Engineer: How does an antibody grip a mostly helical surface where greasy side chains lie beside an adjacent lysine and aspartate? It has to cover the hydrocarbon while finding partners for charges that would otherwise face water. The target is a putative quinol monooxygenase from Aliamphritea.

Its sequence is: MAITRINQFQASSGNEENMQLFLLSLVPYISGSPGCISCEVLRNDDNPSQCIVLERWESKDAHRASVANFPQKDMHAAMVLFTTSPQGWYYSPVAEQAAI

The starting Fv is: VH: EVQLQQSGPELVQPGASVKISCKTSGYSYLLLIMHWVKQSHGKSLEWIGGIIPVISFPSYKQSFKDKATLTVDKSSSTAYMELNSLTSEDSAVYYCATPGLKYWGQGTLVTVSA VL: DILLTQSPAILSVSPGERVSFSCRASQSVGDWLHWFQQRINGSPRLLIEYVSESLSGIPSRFSGSGSGTDFTLTINSVESEDIADYYCQQTESLPETFGSGTKLEIK

Folding the sequences together gives this model.
């Protein structure tokens, strides 16, 4: 069953645009990963220093494999762009949605 | 095949500046950060800093903040490090390296005349 | 800055011997500890990431172990091509830091 991954990011002061561009630069990698259905970067209109990356995956294992292949120690070093460590969670649909 | 080609050796006078280039080819993965590392003769490796190429965003070790300037030219896949106000303590081999320090350039020897 | 202390500074062994390199951190680095090889006149080469994860193409005789503050790189049966300097590196905290290095000599 398809799974949604939502990752939340809060830009450090003065890095709002840098964070947005950085997150957009990750989209080709994420979208090209095996099992990725979609990837979108969204900005909070009421708080532009906050973004989410909304990802759809064929499975949790597909998302975990993408993370395992990512240069984690460099992402860790790039944390200067954020006020806190990014957080993320898996979401499942509460009920199957009717086809339109 | 990933290759990082650095510019050639530099022999410079104290007080001068030098700009080292690092051209990347064959890298098929996300180039998240380009790293720079110093190695003085007979000494260990010292991380200088790194630059996020897509946004030209540098980070520096505090001791190099006023010494080094990191830039990139994305159109030529080339990263640069400029070292200013050179002293004999800056004489070293300088390396660039890809994310995770997985692939390294051949090193650029900088010699500051006494 | 996190200090990485490597001991001994020089290891002198015969071909075929088992050798271990020690790296001690001044504070816990979790699993963010990596090992490099540097042959004379060569660039550093990443051998092992995250304590024990060997890179593709690294001979199986190389292995890593440890946790927290104490880490070990082991070569099960040393070969002449293993003559090099070996460095540990931590990436838990910025700035990234390297150990002082251990030189491997073959008798």
């Amino acid at each position: 069953m398809a799974i949604t991954r939502i990752n939340q990011f809060q830009a450090s002061s003065g890095n709002e645009e840098n964070m947005q561009l950085f997150l957009l630069s990750l989209v080709p990698y994420i979208s090209g990963s095996p099992g990725c259905i979609s990837c979108e970067v969204l900005r909070n209109d009421d708080n532009p220093s906050q973004c989410i990356v909304l990802e759809r995956w064929e499975s949790k294992d597909a998302h975990r494999a993408s993370v395992a292949n990512f240069p984690q120690k460099d992402m860790h070093a790039a944390m200067v762009l954020f006020t806190t460590s990014p957080q993320g969670w898996y979401y499942s649909p509460v009920a199957e949605q009717a086809a339109i | 095949e990933v290759q990082l080609q650095q510019s050639g050796p530099e022999l410079v006078q104290p007080g001068a500046s030098v700009k080292i280039s690092c051209k990347t080819s064959g890298y098929s993965y996300l180039l998240l950060i380009m790293h720079w590392v110093k190695q003085s003769h007979g000494k260990s490796l010292e991380w200088i800093g790194g630059i996020i190429p897509v946004i030209s965003f540098p980070s520096y070790k505090q001791s190099f903040k006023d010494k080094a300037t990191l830039t990139v030219d994305k159109s030529s896949s080339t990263a640069y490090m400029e070292l200013n106000s050179l002293t004999s303590e800056d004489s070293a081999v300088y390396y660039c390296a890809t994310p995770g320090l997985k692939y390294w350039g051949q090193g650029t020897l900088v010699t500051v005349s006494a | 800055d996190i200090l990485l202390t490597q001991s001994p500074a020089i290891l002198s062994v015969s071909p075929g011997e088992r050798v271990s390199f020690s790296c001690r951190a001044s504070q816990s680095v979790g699993d963010w500890l990596h090992w490099f090889q540097q042959r004379i006149n060569g660039s550093p080469r990443l051998l092992i990431e995250y304590v024990s994860e060997s890179l593709s193409g690294i001979p199986s005789r190389f292995s890593g172990s440890g946790s927290g503050t104490d880490f070990t790189l082991t070569i099960n049966s040393v070969e002449s091509e293993d003559i090099a300097d070996y460095y540990c590196q931590q990436t838990e905290s910025l700035p990234e830091t390297f150990g002082s290095g251990t030189k491997l000599e073959i008798k």

Analyst: The structures and binding effects here are all model predictions, not experimental findings. Numbering runs sequentially along each chain. At the start, heavy-chain loops cover target Phe22, Phe70 and Leu81, heavy-chain His35 hydrogen-bonds to target Asp74, and light-chain Glu49 forms a salt bridge with target Lys73.

Engineer: What does heavy-chain F57L, in CDR-H2, do?

Analyst: It is predicted to bind more tightly and becomes the best design so far. Phenylalanine rests against target Val80 and Leu81, while leucine reaches only Leu81. Both suit a nonpolar patch, and the contacts don't explain the gain.

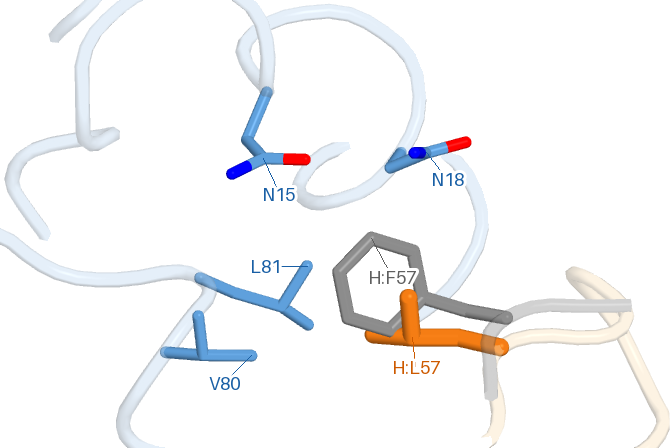
Heavy-chain F57L, with the old side chain gray, the new one orange, and target Asn15, Asn18, Val80 and Leu81 blue. The close-ups each come from a single predicted structure, whose polar contacts are dashed; the text goes by what most predictions agree on, which may be fewer bonds.

Engineer: Building on that, what about light-chain W32V in CDR-L1 with Y50L in CDR-L2?

Analyst: Predicted binding is about the same, so neither is kept. Tryptophan spans target Gln72, Lys73 and His76, whereas valine meets only Lys73. Leucine trades tyrosine's hydrogen bond to the Lys73 backbone for packing. Apparently these two rings are not essential.

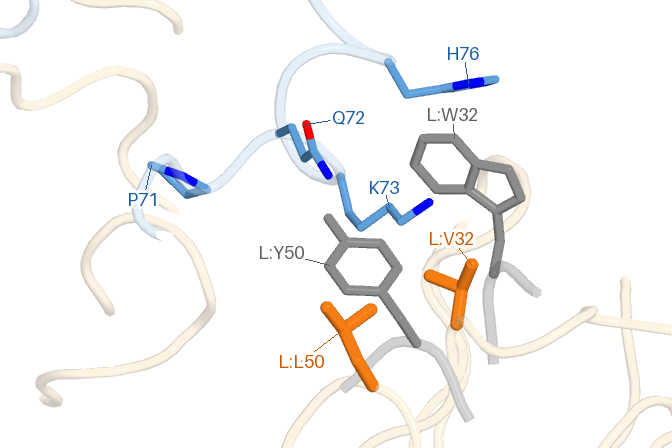
Light-chain W32V and Y50L near target Gln72, Lys73 and His76.

Engineer: And heavy-chain I52R in CDR-H2 with light-chain Y50F?

Analyst: That variant comes out behind in the prediction. Arginine retains isoleucine's contact with target Phe22 but loses Ala78, and heavy-chain Ile55 and Leu57 both leave target Leu81. Phenylalanine lies against target Gln72 and Lys73 without tyrosine's hydrogen bond. A charge in the greasy patch is a plausible cause, though it isn't tested alone.

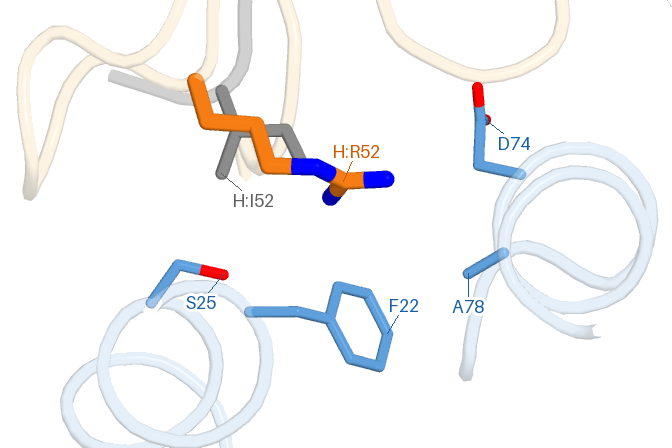
Heavy-chain I52R near target Phe22 and Ala78, with the old binder laid onto the new pose.

Engineer: How about heavy-chain I55L in CDR-H2 with E49H in the light-chain framework?

Analyst: The pair is predicted to bind more weakly. Leucine touches target Asn18, Leu21 and Leu81 just as isoleucine does, though heavy-chain Leu57 loses its contact. Histidine gives up the salt bridge to target Lys73 and finds no steady partner, which may be the larger cost.

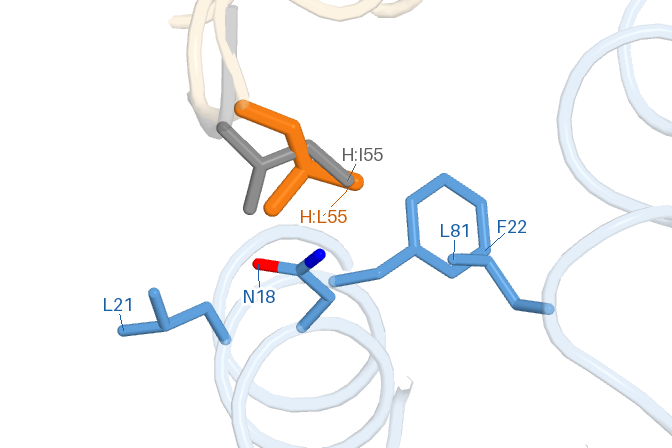
Heavy-chain I55L beside target Asn18, Leu21, Phe22 and Leu81.

Engineer: What happens with heavy-chain Y29E in CDR-H1?

Analyst: The prediction is essentially unchanged, and tyrosine stays. Neither side chain holds a steady contact with the target, so the added charge probably has little to act on.

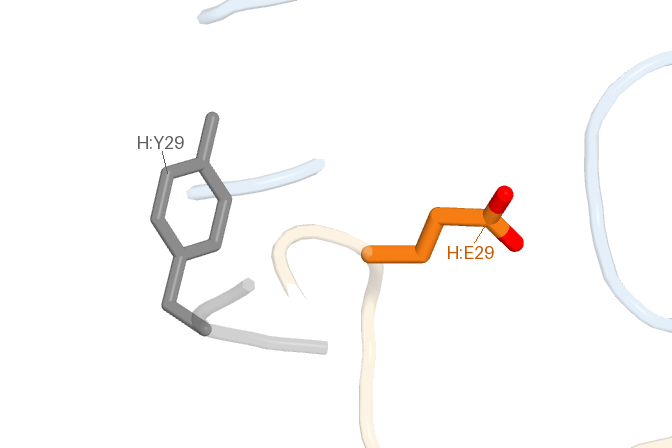
Heavy-chain Y29E, with the old binder laid onto the new pose and no target residue close enough to draw.

Engineer: And heavy-chain L32W in CDR-H1 with light-chain E92G in CDR-L3?

Analyst: They come out level in the prediction and aren't kept. Tryptophan preserves leucine's contacts with target Phe22 and Phe70, adds Asp74 and Ala78, and hydrogen-bonds to the Asn69 backbone. Meanwhile, light-chain positions 91 and 92 lose their backbone hydrogen bonds to target His76. Gains and losses may cancel.

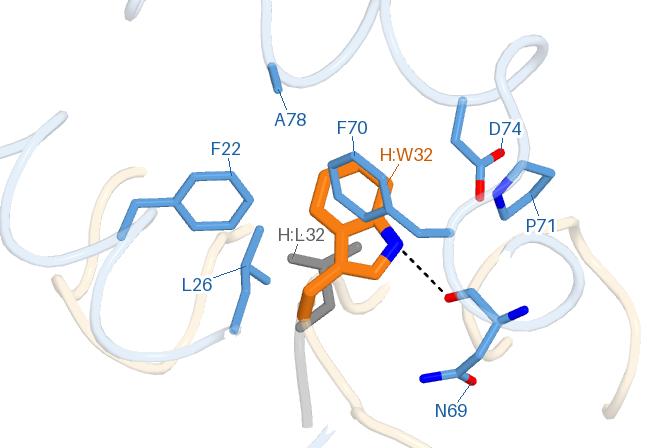
Heavy-chain L32W among target Phe22, Asn69, Phe70, Asp74 and Ala78.

Engineer: What about reversing the earlier mutation with heavy-chain L57F, alongside P99L in CDR-H3?

Analyst: This variant is predicted to bind better, and both mutations carry forward. Phenylalanine extends from target Leu81 to Asn15 and Val80. Heavy-chain Leu99 keeps proline's contact with target Pro71 and adds a backbone hydrogen bond to Asp74, as does heavy-chain Ile33. Light-chain Glu96 also no longer sits near that like charge. Leucine has the backbone NH that proline lacks, so better accommodation of the aspartate is a reasonable inference, although P99L isn't isolated.

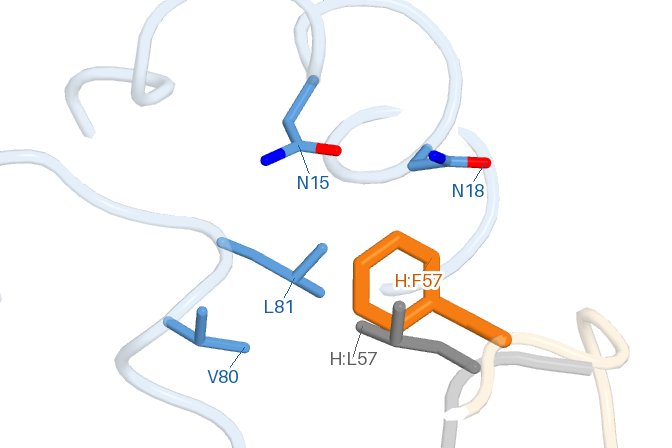
Heavy-chain L57F beside target Asn15, Val80 and Leu81.

Engineer: From there, what do heavy-chain I52T and F57L do together?

Analyst: They are predicted to bind far worse. Threonine holds target Phe22 but loses Ala78, while leucine gives up Asn15 and Val80 and only grazes Asn18 and Leu81. Since F57L alone is favorable in the starting design, the trouble may be the small, polar threonine, or shrinking both neighbors in this background.

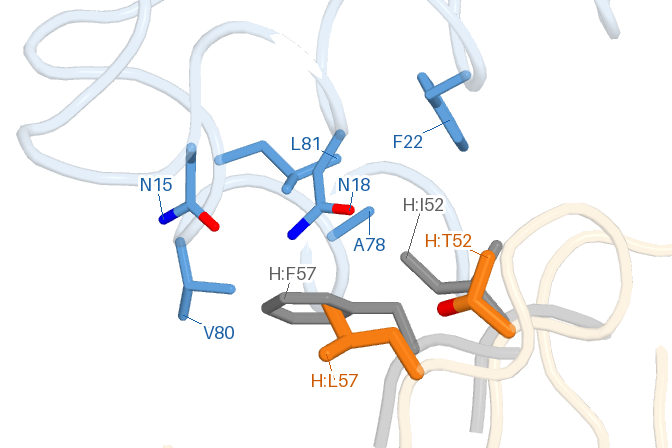
Heavy-chain I52T and F57L near target Phe22, Ala78, Val80 and Leu81.

Engineer: And light-chain E92T alone?

Analyst: Predicted binding holds steady, so glutamate remains. Both residues hydrogen-bond to target His76 through their backbone, which probably makes the side chain secondary. Light-chain Thr91 gains a similar bond without evident benefit.

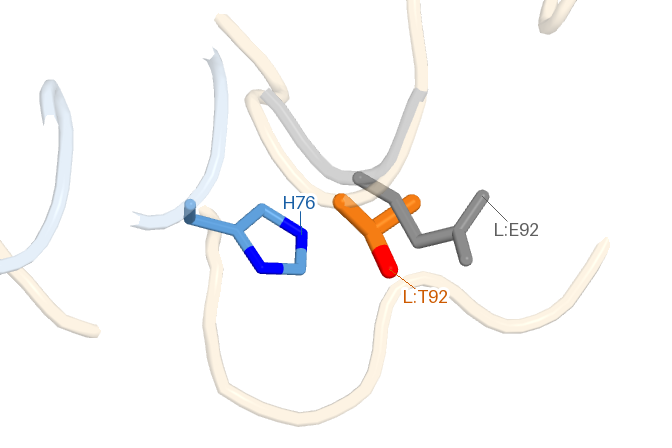
Light-chain E92T next to target His76.

Engineer: How does heavy-chain Y29N fare with P53I in CDR-H2?

Analyst: The pair comes out ahead in the prediction and joins the best design so far. Neither position steadily touches the target before or after. Heavy-chain Ile33 gains contact with target Ala78 and loses its backbone bond to Asp74. Removing a proline might let the loop settle differently, but the contacts offer no clear explanation.

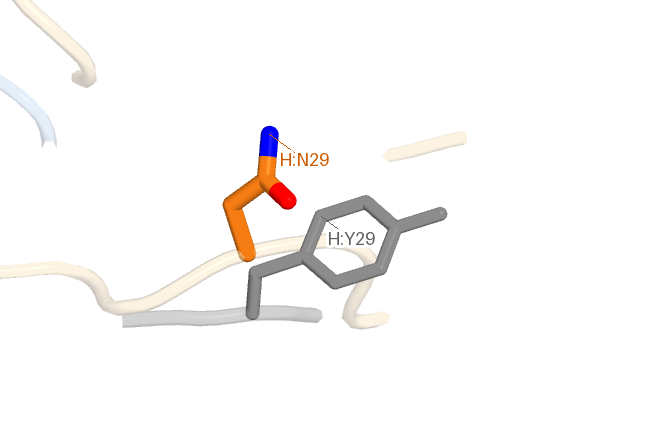
Heavy-chain Y29N, with no target residue near enough to show.

Engineer: What about heavy-chain L32H with light-chain L94R in CDR-L3?

Analyst: That variant falls far behind in the prediction. Heavy-chain Leu32 nestles among target Phe22, Phe70, Pro71, Asp74 and Met75, and histidine retains only Pro71. Heavy-chain Leu99 also loses its hold on target Pro71 and Asp74. Arginine hydrogen-bonds to the backbone of target Ala77, a residue the old leucine only brushes. That seems poor compensation for putting a polar ring in a largely hydrophobic pocket.

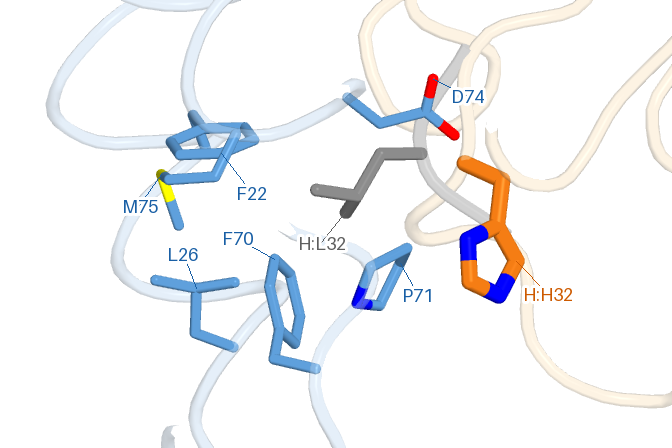
Heavy-chain L32H with target Phe22, Phe70, Pro71, Asp74 and Met75.

Engineer: And heavy-chain L30W with L32F, both in CDR-H1?

Analyst: Together they are predicted to bind more weakly. Tryptophan keeps target Tyr29 but exchanges Phe70 and Pro71 for Ser25 and Leu26. Phenylalanine holds only Pro71 of the pocket. Two enlarged neighbors may fit badly together, since tryptophan at heavy-chain position 32 is tolerated in an earlier variant.

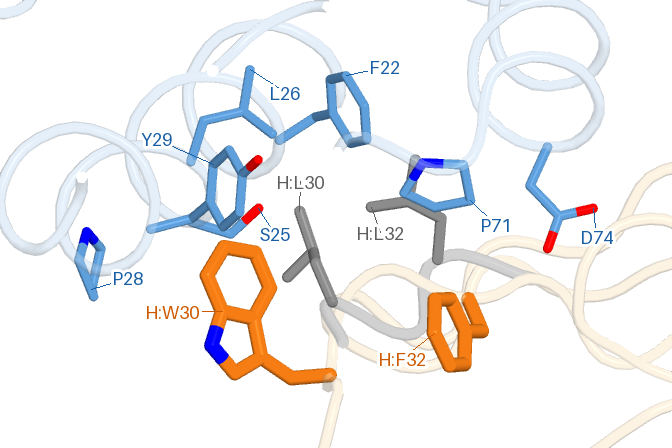
Heavy-chain L30W and L32F near target Phe22, Ser25, Leu26, Tyr29 and Pro71.

Engineer: What does heavy-chain S59I in CDR-H2 change?

Analyst: It makes no clear difference to predicted binding and isn't kept. Isoleucine sits against target Val80, which serine only skims, but heavy-chain Leu32 loses target Phe22. One hydrophobic contact may simply replace another.

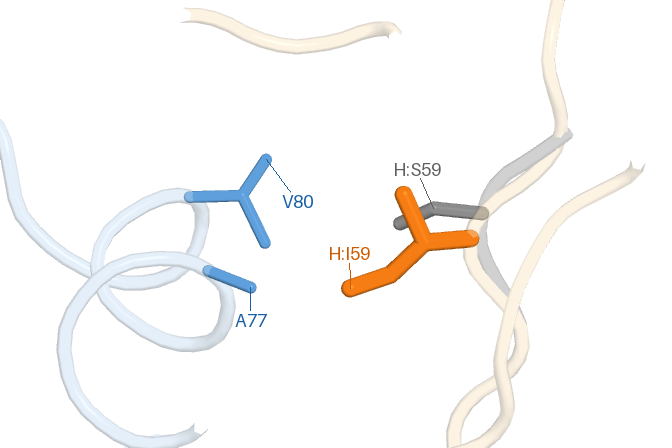
Heavy-chain S59I beside target Ala77 and Val80.

Engineer: How about heavy-chain F57Y with light-chain H34K in CDR-L1?

Analyst: The pair is predicted to bind far more weakly. Tyrosine adds a hydrogen bond to target Asn15 but loses Val80. The new lysine abandons histidine's contact with target Lys73, which also loses light-chain Trp32 and its bond to the heavy-chain Gly100 backbone. Repulsion between the lysines could explain this, though tyrosine may contribute.

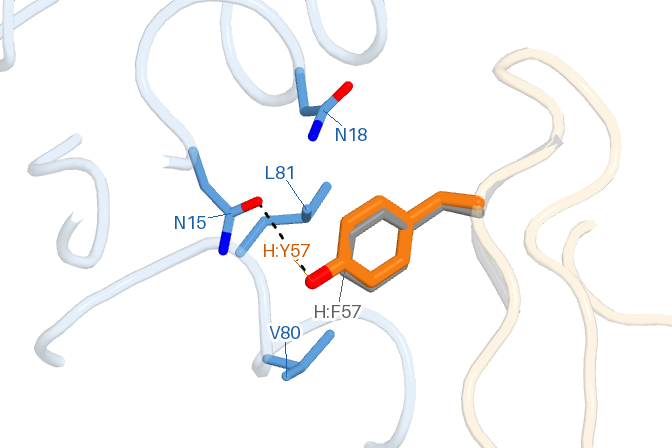
Heavy-chain F57Y near target Asn15, Asn18, Val80 and Leu81.

Engineer: And heavy-chain I55V?

Analyst: Valine comes out ahead in the prediction and is carried forward. It keeps target Asn18 and Leu21 while letting go of Phe22 and Leu81. Lost contacts don't explain a gain, but a shorter side chain with the same beta branching may fit more comfortably.

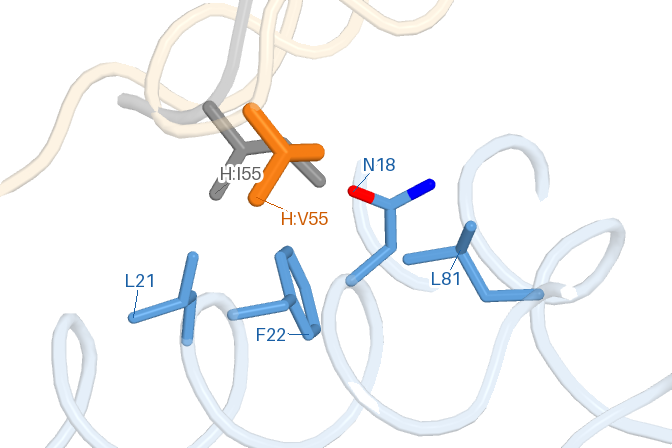
Heavy-chain I55V with target Asn18, Leu21, Phe22 and Leu81.

Engineer: What about heavy-chain V54T in CDR-H2 with light-chain T91K in CDR-L3?

Analyst: This variant is predicted to bind worse. Threonine hydrogen-bonds to target Ser25 but loses valine's contact with Phe22. Lysine turns glancing contacts into packing against target Lys73 and a backbone bond to His76. The new bonds may not repay the lost nonpolar contact and the pairing of like charges.

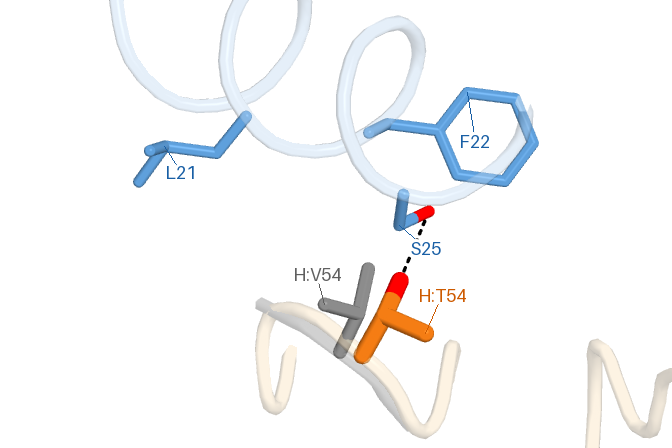
Heavy-chain V54T beside target Leu21, Phe22 and Ser25.

Engineer: And heavy-chain G100N in CDR-H3 with light-chain W32F?

Analyst: The prediction puts them behind. Asparagine preserves glycine's backbone bonds to target Lys73 and Asp74, adds side-chain bonds to their backbone, and touches Pro71. Phenylalanine loses tryptophan's contacts with target Lys73 and His76, while heavy-chain Leu32 and Ile33 lose target Met75 and Ala77, respectively. An earlier variant tolerates losing that tryptophan, so crowding by asparagine is possible, but the effects can't be separated.

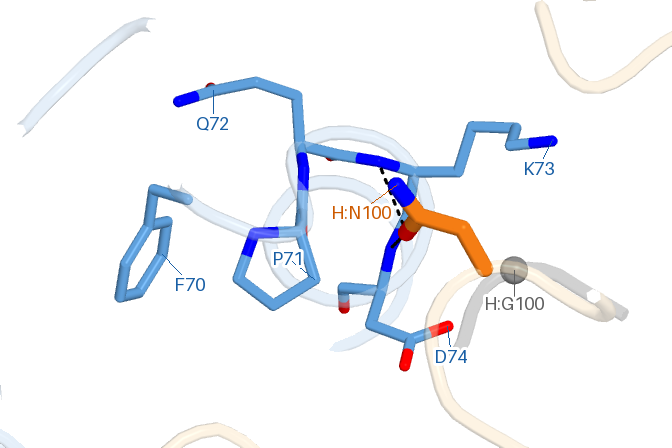
Heavy-chain G100N near target Pro71, Lys73 and Asp74.

Engineer: What do light-chain E49I and L94I do?

Analyst: They are predicted to bind more weakly. At light-chain position 94, either residue only brushes target Ala77 and Val80. Light-chain Ile49 cannot form the salt bridge and scarcely reaches target Lys73, making it the likelier cause.

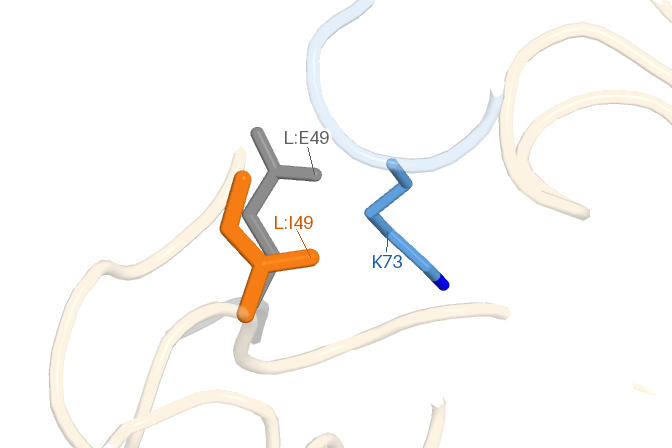
Light-chain E49I beside target Lys73.

Engineer: Which design is best overall?

Analyst: The one carrying heavy-chain Y29N, P53I, I55V and P99L, with Phe57 restored and the light chain unchanged. It is predicted to bind far better than the start. Its interface is modelled with confidence, and in it heavy-chain Asn29 touches target Tyr29.

Its sequence is: VH: EVQLQQSGPELVQPGASVKISCKTSGYSNLLLIMHWVKQSHGKSLEWIGGIIIVVSFPSYKQSFKDKATLTVDKSSSTAYMELNSLTSEDSAVYYCATLGLKYWGQGTLVTVSA VL: DILLTQSPAILSVSPGERVSFSCRASQSVGDWLHWFQQRINGSPRLLIEYVSESLSGIPSRFSGSGSGTDFTLTINSVESEDIADYYCQQTESLPETFGSGTKLEIK

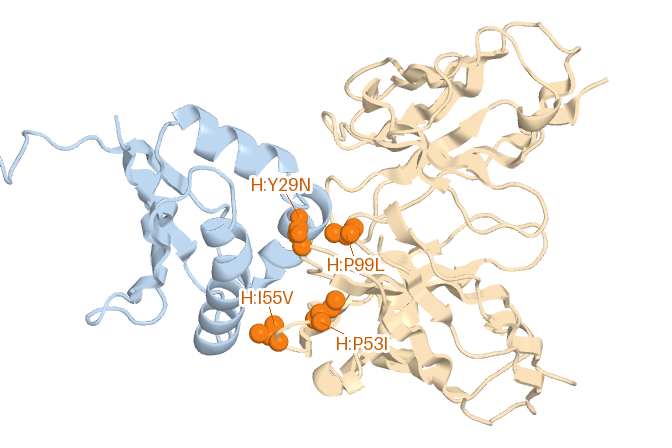
The final complex, with the target pale blue, the binder pale orange and side chains that differ from the start as orange spheres.

Engineer: So what does this target want from a binder?

Analyst: The predictions favor moderately sized nonpolar side chains over the greasy patch. Heavy-chain Leu30 and Leu32 cover target Phe70 and Pro71, while heavy-chain Ile52, Val54 and Val55 spread over target Leu21, Phe22 and Ala78. Heavy-chain position 57 suits phenylalanine or leucine against target Leu81, depending on context.

At the charged pair, they favor heavy-chain His35 and the backbones of heavy-chain Leu99 and Gly100 bonding to target Asp74, with acidic light-chain Glu49 pairing with target Lys73. Heavy-chain position 29 and light-chain position 92 look permissive.

The warnings rest on paired mutations, so they are inferences. The predictions favor keeping polar or charged residues out of heavy-chain positions 32, 52 and 54, not enlarging heavy-chain positions 30 and 32 together, preserving the salt bridge, and keeping added positive charge away from target Lys73.